# Side chains at the interface of a minibinder and a putative Se/S carrier protein

The target is a putative Se/S carrier protein-like domain-containing protein from Fusobacteriaceae, possibly a single domain of it. Its site spans a helix, neighbouring strands and several loops, and mixes nonpolar with charged side chains.

Target sequence: MIKEETFLLLAADSTHLIIKSEKLLKENEIECRIIPLPSEVKATCGLSIRLELEYKERADEILKSNGIELEKYSVIKKGLKKHIEKIN

The binder is a 90-residue minibinder that faces this site with its first two helices.

Starting sequence: SNESKEKIDRFRDNAEGMRADYLQTIKEAEPKDLLSILRIMLNKLESFYKNFAAGFPASPDEQAAFRKIIDDIMAELRAVIEAKLKAAAQ

Computed backbone of the complex, before any changes:
């Protein structure tokens, strides 16, 4: 059975910022994890954070209150195929 | 140190997430796609290791621990794909 997933992706050019953000979100009890930055988002190698869409507003609040702003994307994944849309 | 243990645990937790995703992808994959899937997964695990180390200053001991975690996952993925290819050849 091929799994279909929808999730939020947080991205930035700075791997340090991604690592910092993942720690901050986890310390605030938001389940998330670092994944490789999808090539569909940027051609360069890097890191990103995946988390459930239901956490978007809490994650935004936590990051903003700490002076962090990350690019946000909605991802629909079926096997190795992805549809990625930048969101607010 | 506690800081060192926390760094390694953070790396392990993230690497275990990738492991789980990749094992599920392998389970779902058709045999004809398995070798290309393996190549992609190994490249992404290597990139994850390098980018995490670049974004997160680590001692030689910490880097060795990160390396071992990734190497163990890569070895497991190779073994799982090899077994699935062998089963499909029957």
């Amino acid at each position: 059975m091929i799994k279909e997933e929808t999730f939020l992706l947080l991205a930035a050019d700075s791997t340090h910022l991604i690592i910092k953000s993942e720690k901050l979100l986890k310390e605030n009890e938001i389940e998330c994890r670092i994944i490789p930055l999808p090539s569909e988002v940027k051609a360069t190698c890097g890191l990103s954070i995946r988390l459930e869409l239901e956490y978007k507003e809490r994650a935004d609040e936590i990051l903003k209150s700490n002076g962090i702003e990350l690019e946000k994307y909605s991802v629909i994944k079926k096997g190795l195929k992805k549809h990625i849309e930048k969101i607010n | 140190s506690n800081e060192s243990k926390e760094k390694i645990d953070r790396f392990r937790d993230n690497a275990e997430g990738m492991r789980a995703d990749y094992l599920q992808t392998i389970k779902e994959a058709e045999p004809k796609d398995l070798l290309s899937i393996l190549r992609i997964m190994l490249n992404k695990l290597e990139s994850f290791y390098k980018n995490f180390a670049a974004g997160f200053p680590a001692s030689p001991d910490e880097q060795a621990a990160f390396r071992k975690i990734i190497d163990d996952i890569m070895a497991e993925l190779r073994a799982v794909i090899e077994a699935k290819l062998k089963a499909a050849a029957q």

All structures and changes in binding described here come from computation, and none from measurement. Each trial alters the parent sequence, meaning the best design up to that point, and is compared with it.

## Along the two binding helices

Trial 1. What does K44H, in the binder's helix 2, do to binding?

Prediction: The substitution is predicted to impair binding, so Lys44 stays. The lysine rests against target Pro36, probably through the hydrocarbon part of its long side chain. The histidine variant cannot be placed reliably, which leaves its contacts and the cause of the loss uncertain.

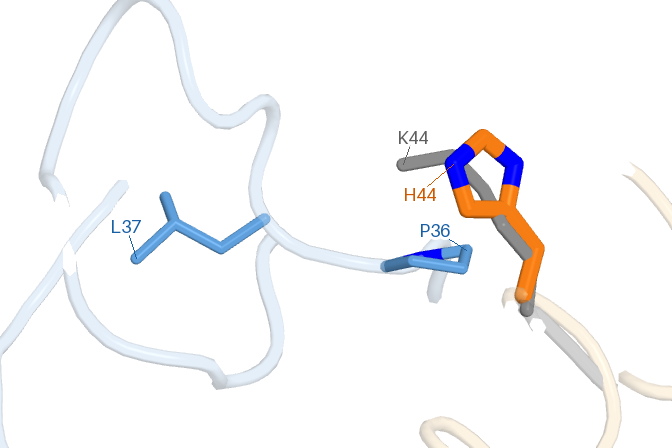
K44H is shown with the old side chain in gray, the new one in orange, and target Pro36 and Leu37 in blue. Each close-up shows one of several predicted models, with close polar atoms joined by dashes; some don't hold up in repeat predictions, and the text doesn't count them.

Trial 2. How does E28Y, in helix 1, compare with the parent sequence?

Prediction: It ranks about the same and is not kept. Binder Glu28 hydrogen-bonds to the backbone of target Lys3, whereas tyrosine lies against target Met1. A polar contact seems to be traded for a nonpolar one of similar worth.

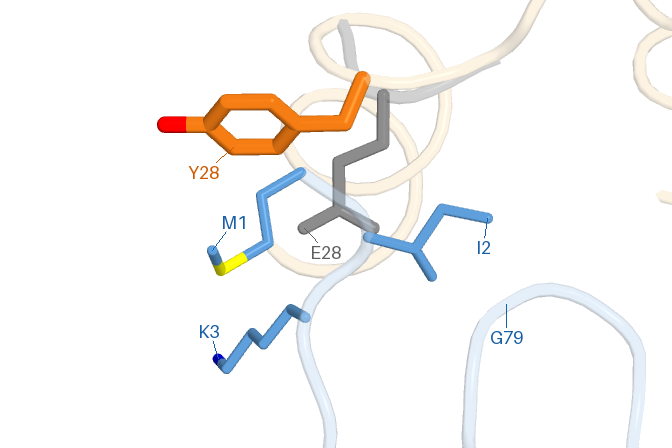
E28Y is shown with target Met1, Ile2, Lys3 and Gly79.

Trial 3. What follows when R10K exchanges one basic side chain for another in helix 1?

Prediction: The variant ranks lower, and Arg10 remains. On the target's helix, this arginine forms a salt bridge with Glu22, hydrogen-bonds to the Ile19 backbone and leans against Lys23. The lysine variant has no dependable placement. A plausible inference is that charge alone cannot replace arginine's reach and branched hydrogen-bonding group.

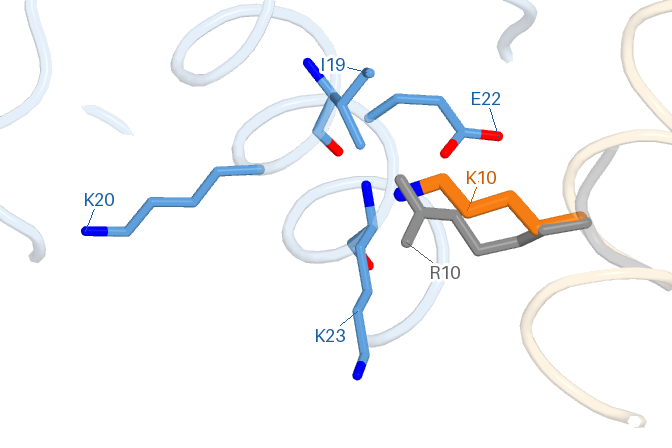
R10K, laid onto the earlier design's pose, appears beside target Ile19, Lys20, Glu22 and Lys23.

Trial 4. D21E lengthens an acidic side chain in helix 1. How does it fare?

Prediction: Its rank is essentially unchanged, so Asp21 stays. The aspartate forms salt bridges with target Arg33 and Arg50, close to the like charge of target Glu5. Glutamate pairs with target Arg33 and Lys77, suggesting that these strands offer partners for either acid.

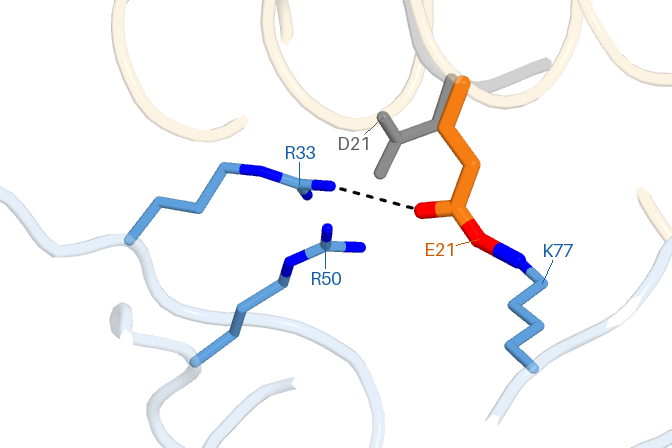
D21E is shown with target Arg33, Arg50 and Lys77.

Trial 5. What is the effect of I37D, which replaces a nonpolar residue in helix 2 with an acid?

Prediction: It is predicted to improve binding greatly, and Asp37 enters the parent sequence. Both the old and new side chains touch target Leu80, but binder Tyr22 and Ile40 now meet that leucine too. Aspartate gains no salt bridge to the target, so its own contacts do not explain the result. The binder may settle more closely around this target loop.

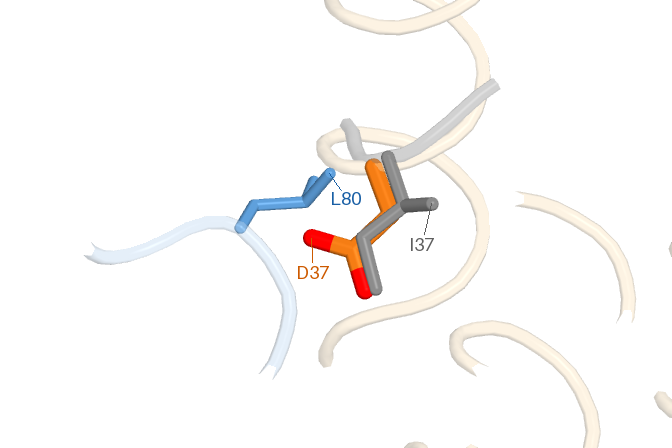
I37D appears beside target Leu80.

Trial 6. Where does F56L, at the end of helix 2, rank?

Prediction: It ranks higher, and Leu56 is carried forward. Phenylalanine and leucine both sit against target Ile19, a natural partner for either nonpolar side chain. The contacts do not reveal why the smaller one is preferred here.

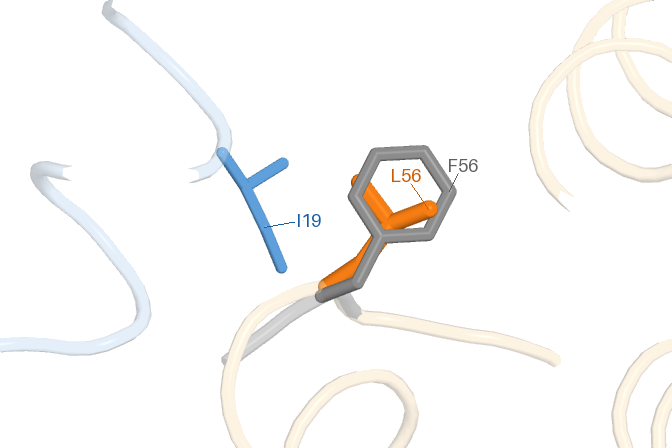
F56L is shown with target Ile19.

Trial 7. What happens when K44E and A53P are combined in helix 2?

Prediction: Together they are predicted to impair binding, and neither is kept. Binder Glu44 only grazes target Pro36 and Lys82, and position 53 has no steady target partner before or after. The backbone of binder Gly55 gains a hydrogen bond to target Thr15, but binder Asn14 loses its bond to target Glu22, while binder Asn51 and Phe52 part from target Thr15 and Ile34, respectively. Proline could distort the helix, though this trial cannot separate the substitutions.

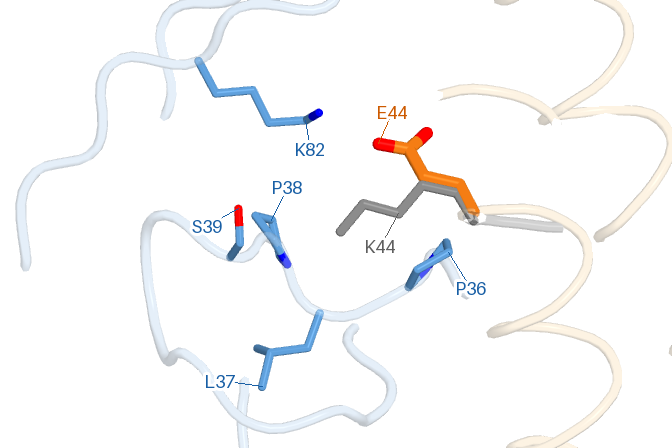
K44E is shown with target Pro36, Leu37, Pro38, Ser39 and Lys82.

## The Leu80 loop and the target's helix

Trial 8. How does Y22L, in the binder's helix 1, affect the design?

Prediction: The design ranks lower, so Tyr22 is retained. The tyrosine lies against target Leu80, which leucine scarcely reaches. Binder Glu28, Met41 and Lys44 also lose their packing against target Lys3, Leu80 and Pro36, respectively, and Lys44 nears the like charge of target Lys82. The larger ring probably helps seat this part of the interface.

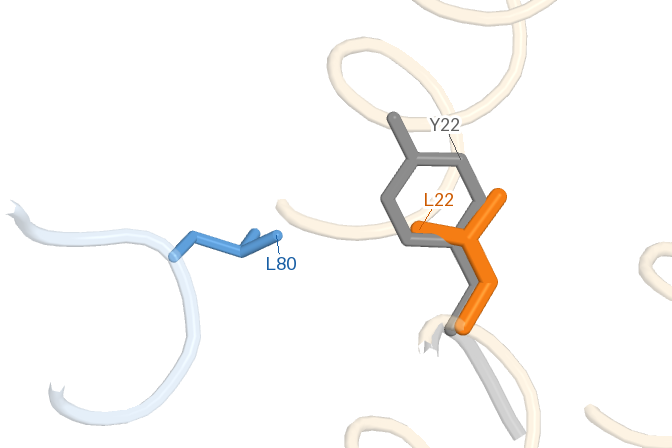
Y22L appears beside target Leu80.

Trial 9. What comes of pairing F52M in helix 2 with P57D in the following loop?

Prediction: The pair is predicted to improve binding, and both join the parent sequence. Flexible Met52 keeps phenylalanine's contacts with target Ile19 and Ile34 and also reaches target Leu47. Asp57 hydrogen-bonds to target His16, where proline has no lasting contact. Binder Phe48 meanwhile leaves target Ile34. Fuller nonpolar packing and the new hydrogen bond could each contribute, but neither substitution is tested alone.

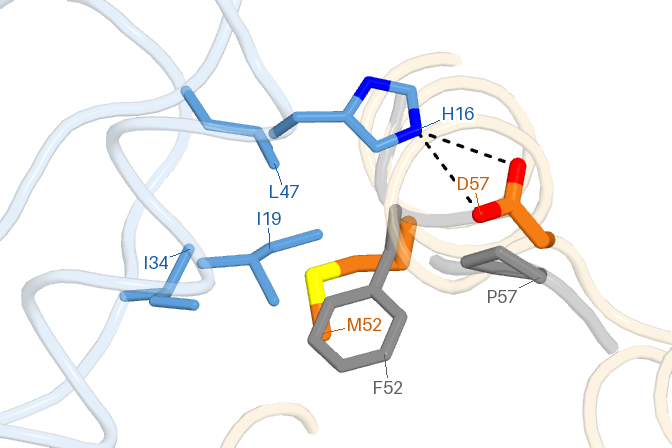
F52M and P57D are shown with target His16, Ile19, Ile34 and Leu47.

## The charged strands and nearby loops

Trial 10. How do D21Q in helix 1 and M41Y in helix 2 fare together?

Prediction: The variant ranks far lower and is set aside. Neutral Gln21 hydrogen-bonds to target Arg33 in place of aspartate's salt bridges. Tyr41 touches target Leu80 as methionine does, but binder Tyr22 and Ile40 lose that leucine, and binder Lys44 loses target Pro36. The missing charge, the added bulk or both may be responsible.

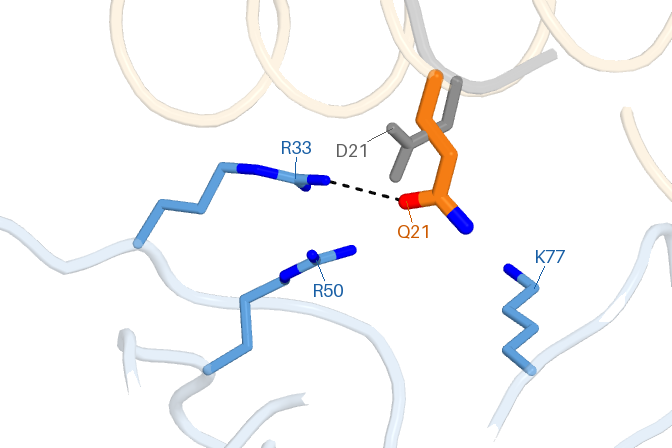
D21Q is shown with target Arg33, Arg50 and Lys77.

Trial 11. What does D21W do by placing a large aromatic group in helix 1?

Prediction: It is predicted to impair binding severely, and Asp21 stays. Tryptophan hydrogen-bonds to target Glu5 and spreads over target Phe7, Ile35, Arg50 and Lys77, while the backbone of binder Gly55 gains a hydrogen bond to target His16. These additions apparently cannot make up for the lost salt bridges.

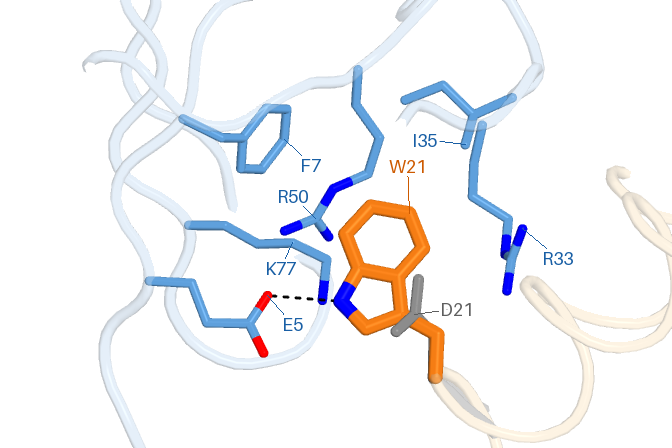
D21W appears among target Glu5, Phe7, Arg33, Ile35, Arg50 and Lys77.

Trial 12. How does I40E, which adds a charge to helix 2, compare?

Prediction: It ranks level with the parent sequence, which keeps Ile40. Either side chain rests against target Leu80. Glutamate's methylene groups may supply enough nonpolar surface to stand in for isoleucine.

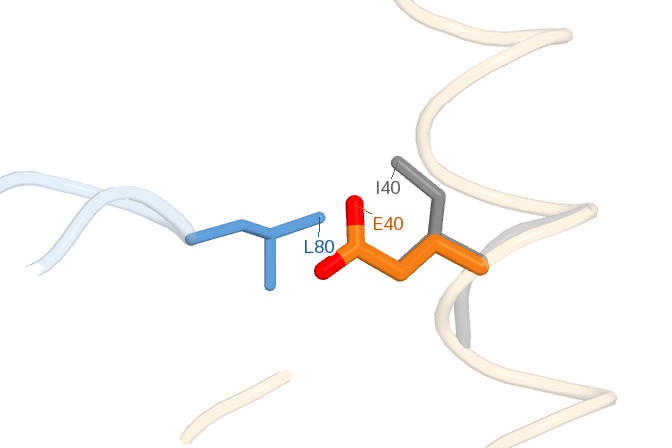
I40E is shown with target Leu80.

## Helix 2 and the loop that follows it

Trial 13. What is the effect of lengthening the loop's acid with D57E?

Prediction: Predicted binding hardly changes, and Asp57 remains. Its hydrogen bond to target His16 gives way to a glancing contact from glutamate, which suggests that this bond contributes little.

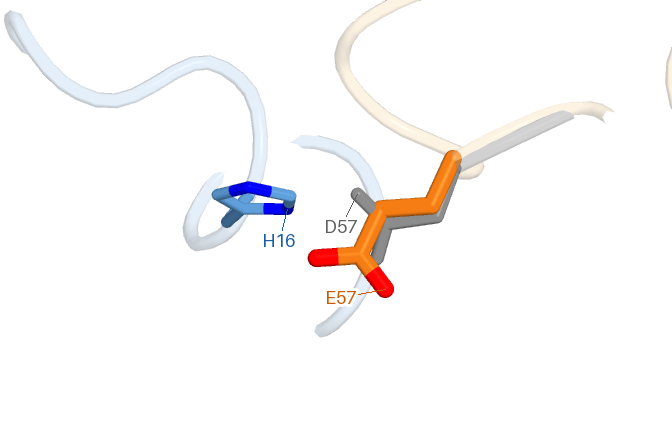
D57E appears beside target His16.

Trial 14. How does the charge reversal K44E fare on its own?

Prediction: It ranks about the same and is not adopted. Glutamate only brushes target Pro36, where lysine packs more fully, so neither that packing nor the positive charge seems essential. This points toward A53P as the liability in trial 7, although the parent sequence differs between the two trials.

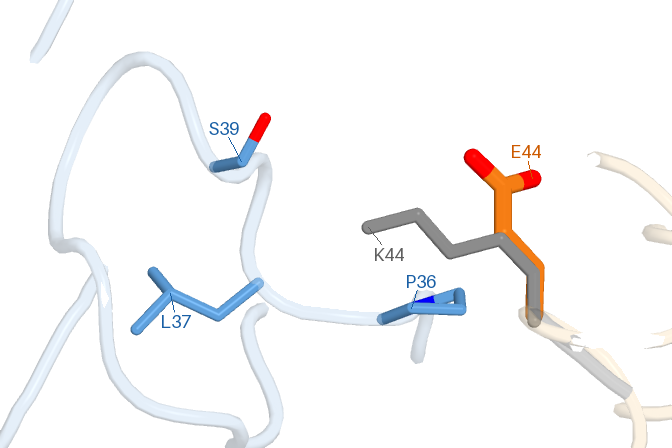
K44E is shown with target Pro36, Leu37 and Ser39.

Trial 15. What happens when N51L makes a polar position in helix 2 nonpolar?

Prediction: The ranking holds steady, so Asn51 stays. Leucine keeps asparagine's contacts with target Thr15, Gly46 and Leu47 and adds Cys45. Target His16 gains a hydrogen bond with the backbone of binder Gly55 and loses the one with binder Asp57. The two side chains are similar in size, which may matter more here than polarity.

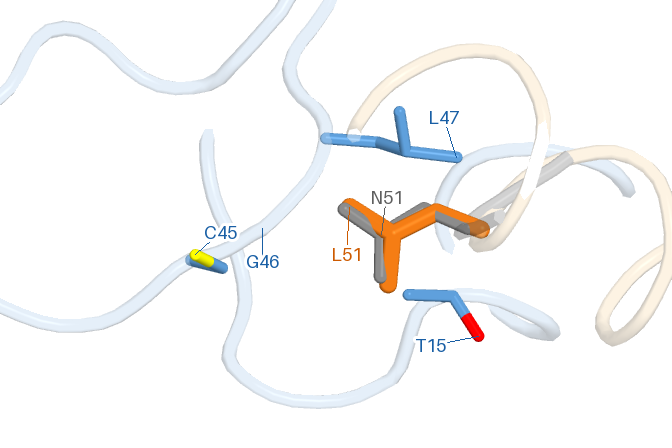
N51L appears with target Thr15, Cys45, Gly46 and Leu47.

## Opposite the target's strands and helix

Trial 16. Where does the combination of D21E in helix 1 and D57Q in the loop rank?

Prediction: It ranks alongside the parent sequence, and neither substitution is kept. Glu21 again forms salt bridges with target Arg33 and Lys77, in place of Arg33 and Arg50, and also lies along that lysine. Gln57 loses the hydrogen bond to target His16 and finds no stable partner. The result fits the tolerance seen in trials 4 and 13.

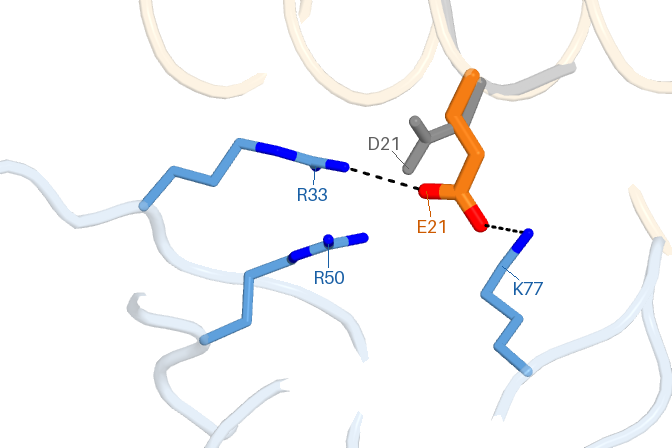
D21E appears beside target Arg33, Arg50 and Lys77.

Trial 17. What does reversing a charge in helix 1 with D21K do?

Prediction: The reversal is predicted to impair binding greatly, so Asp21 remains. Lysine forfeits the salt bridges and brings a positive charge near target Lys77. Binder Tyr22, Thr25 and Glu28 lose contact with target Leu80, Gly79 and Ile2, respectively, although the backbone of binder Ala54 gains a hydrogen bond to target His16. Every variant tried without an acid at position 21 ranks far lower, which implies that negative charge is what counts.

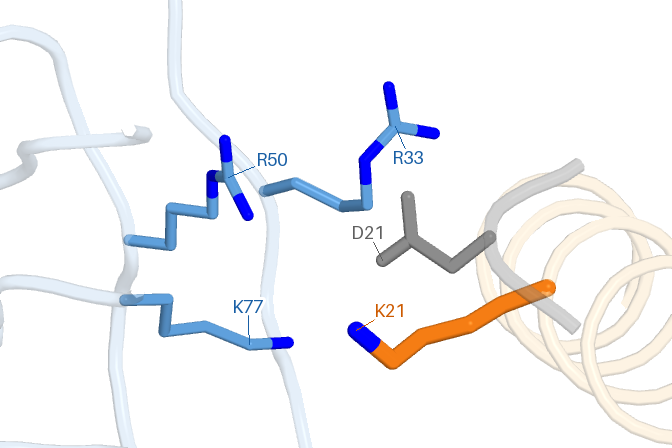
D21K is shown with target Arg33, Arg50 and Lys77.

Trial 18. How does L56F, which returns phenylalanine to the end of helix 2, compare?

Prediction: It ranks higher, and Phe56 is carried forward. Both residues touch target Ile19. With phenylalanine, binder Phe48 meets target Pro36 and the backbone of binder Ala54 hydrogen-bonds to target His16, though binder Arg10 approaches the like charge of target Lys23. The preference is the opposite of that in trial 6. Nearby Met52 and Asp57, absent from that earlier binder, may change which side chain fits, but the contacts do not settle this.

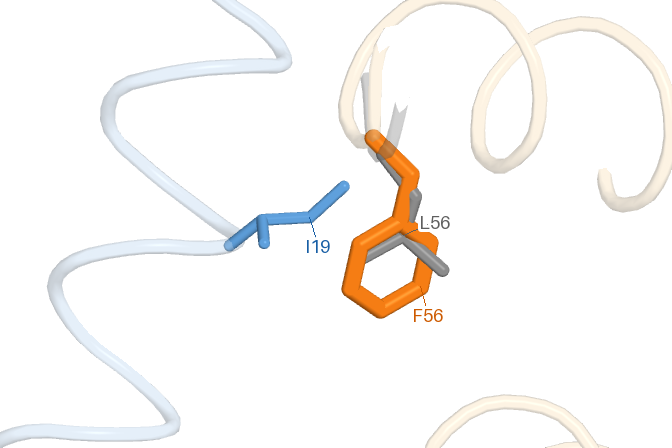
L56F appears beside target Ile19.

## The interface as a whole

The best design overall comes from trial 18. It differs from the start by I37D, F52M and P57D and ranks far higher.

Final sequence: SNESKEKIDRFRDNAEGMRADYLQTIKEAEPKDLLSDLRIMLNKLESFYKNMAAGFDASPDEQAAFRKIIDDIMAELRAVIEAKLKAAAQ

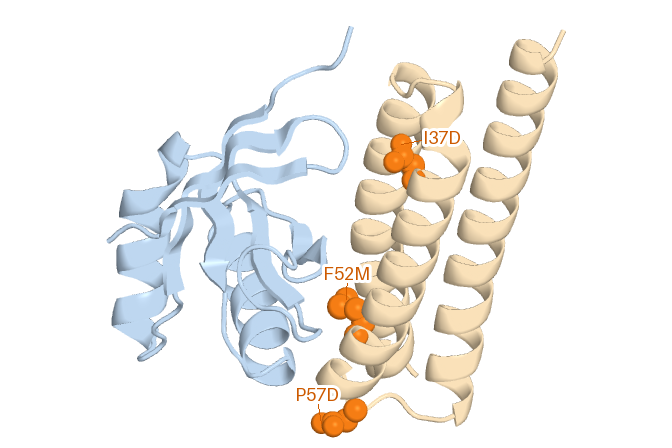
The whole final complex is shown with the target in pale blue, the binder in pale orange and the side chains that differ from the start as orange spheres.

On the binder's helix 1, the predictions favor an acid at position 21, either aspartate or glutamate, facing target Arg33 and its basic neighbours. They prefer arginine to lysine at position 10, opposite target Glu22. Binder Asn14 also hydrogen-bonds to target Glu22 and the Ile34 backbone, though no trial varies it.

Around target Leu80, the favored binder residues are tyrosine at position 22 and aspartate at 37, accompanied by Thr25, Ile40 and Met41. The target's nonpolar patch of Ile19, Ile34 and Leu47 suits hydrophobic side chains at binder positions 52 and 56, with Met52 and Phe56 ranking highest in the company of Asp57. Binder positions 28, 40, 51 and 57 each accept an alternative with little predicted change.

The predictions argue most strongly against giving up the binder's acid at position 21, even for a residue that touches more of the target. They also disfavor leucine at 22, histidine at 44 and, less certainly, proline at 53 within helix 2.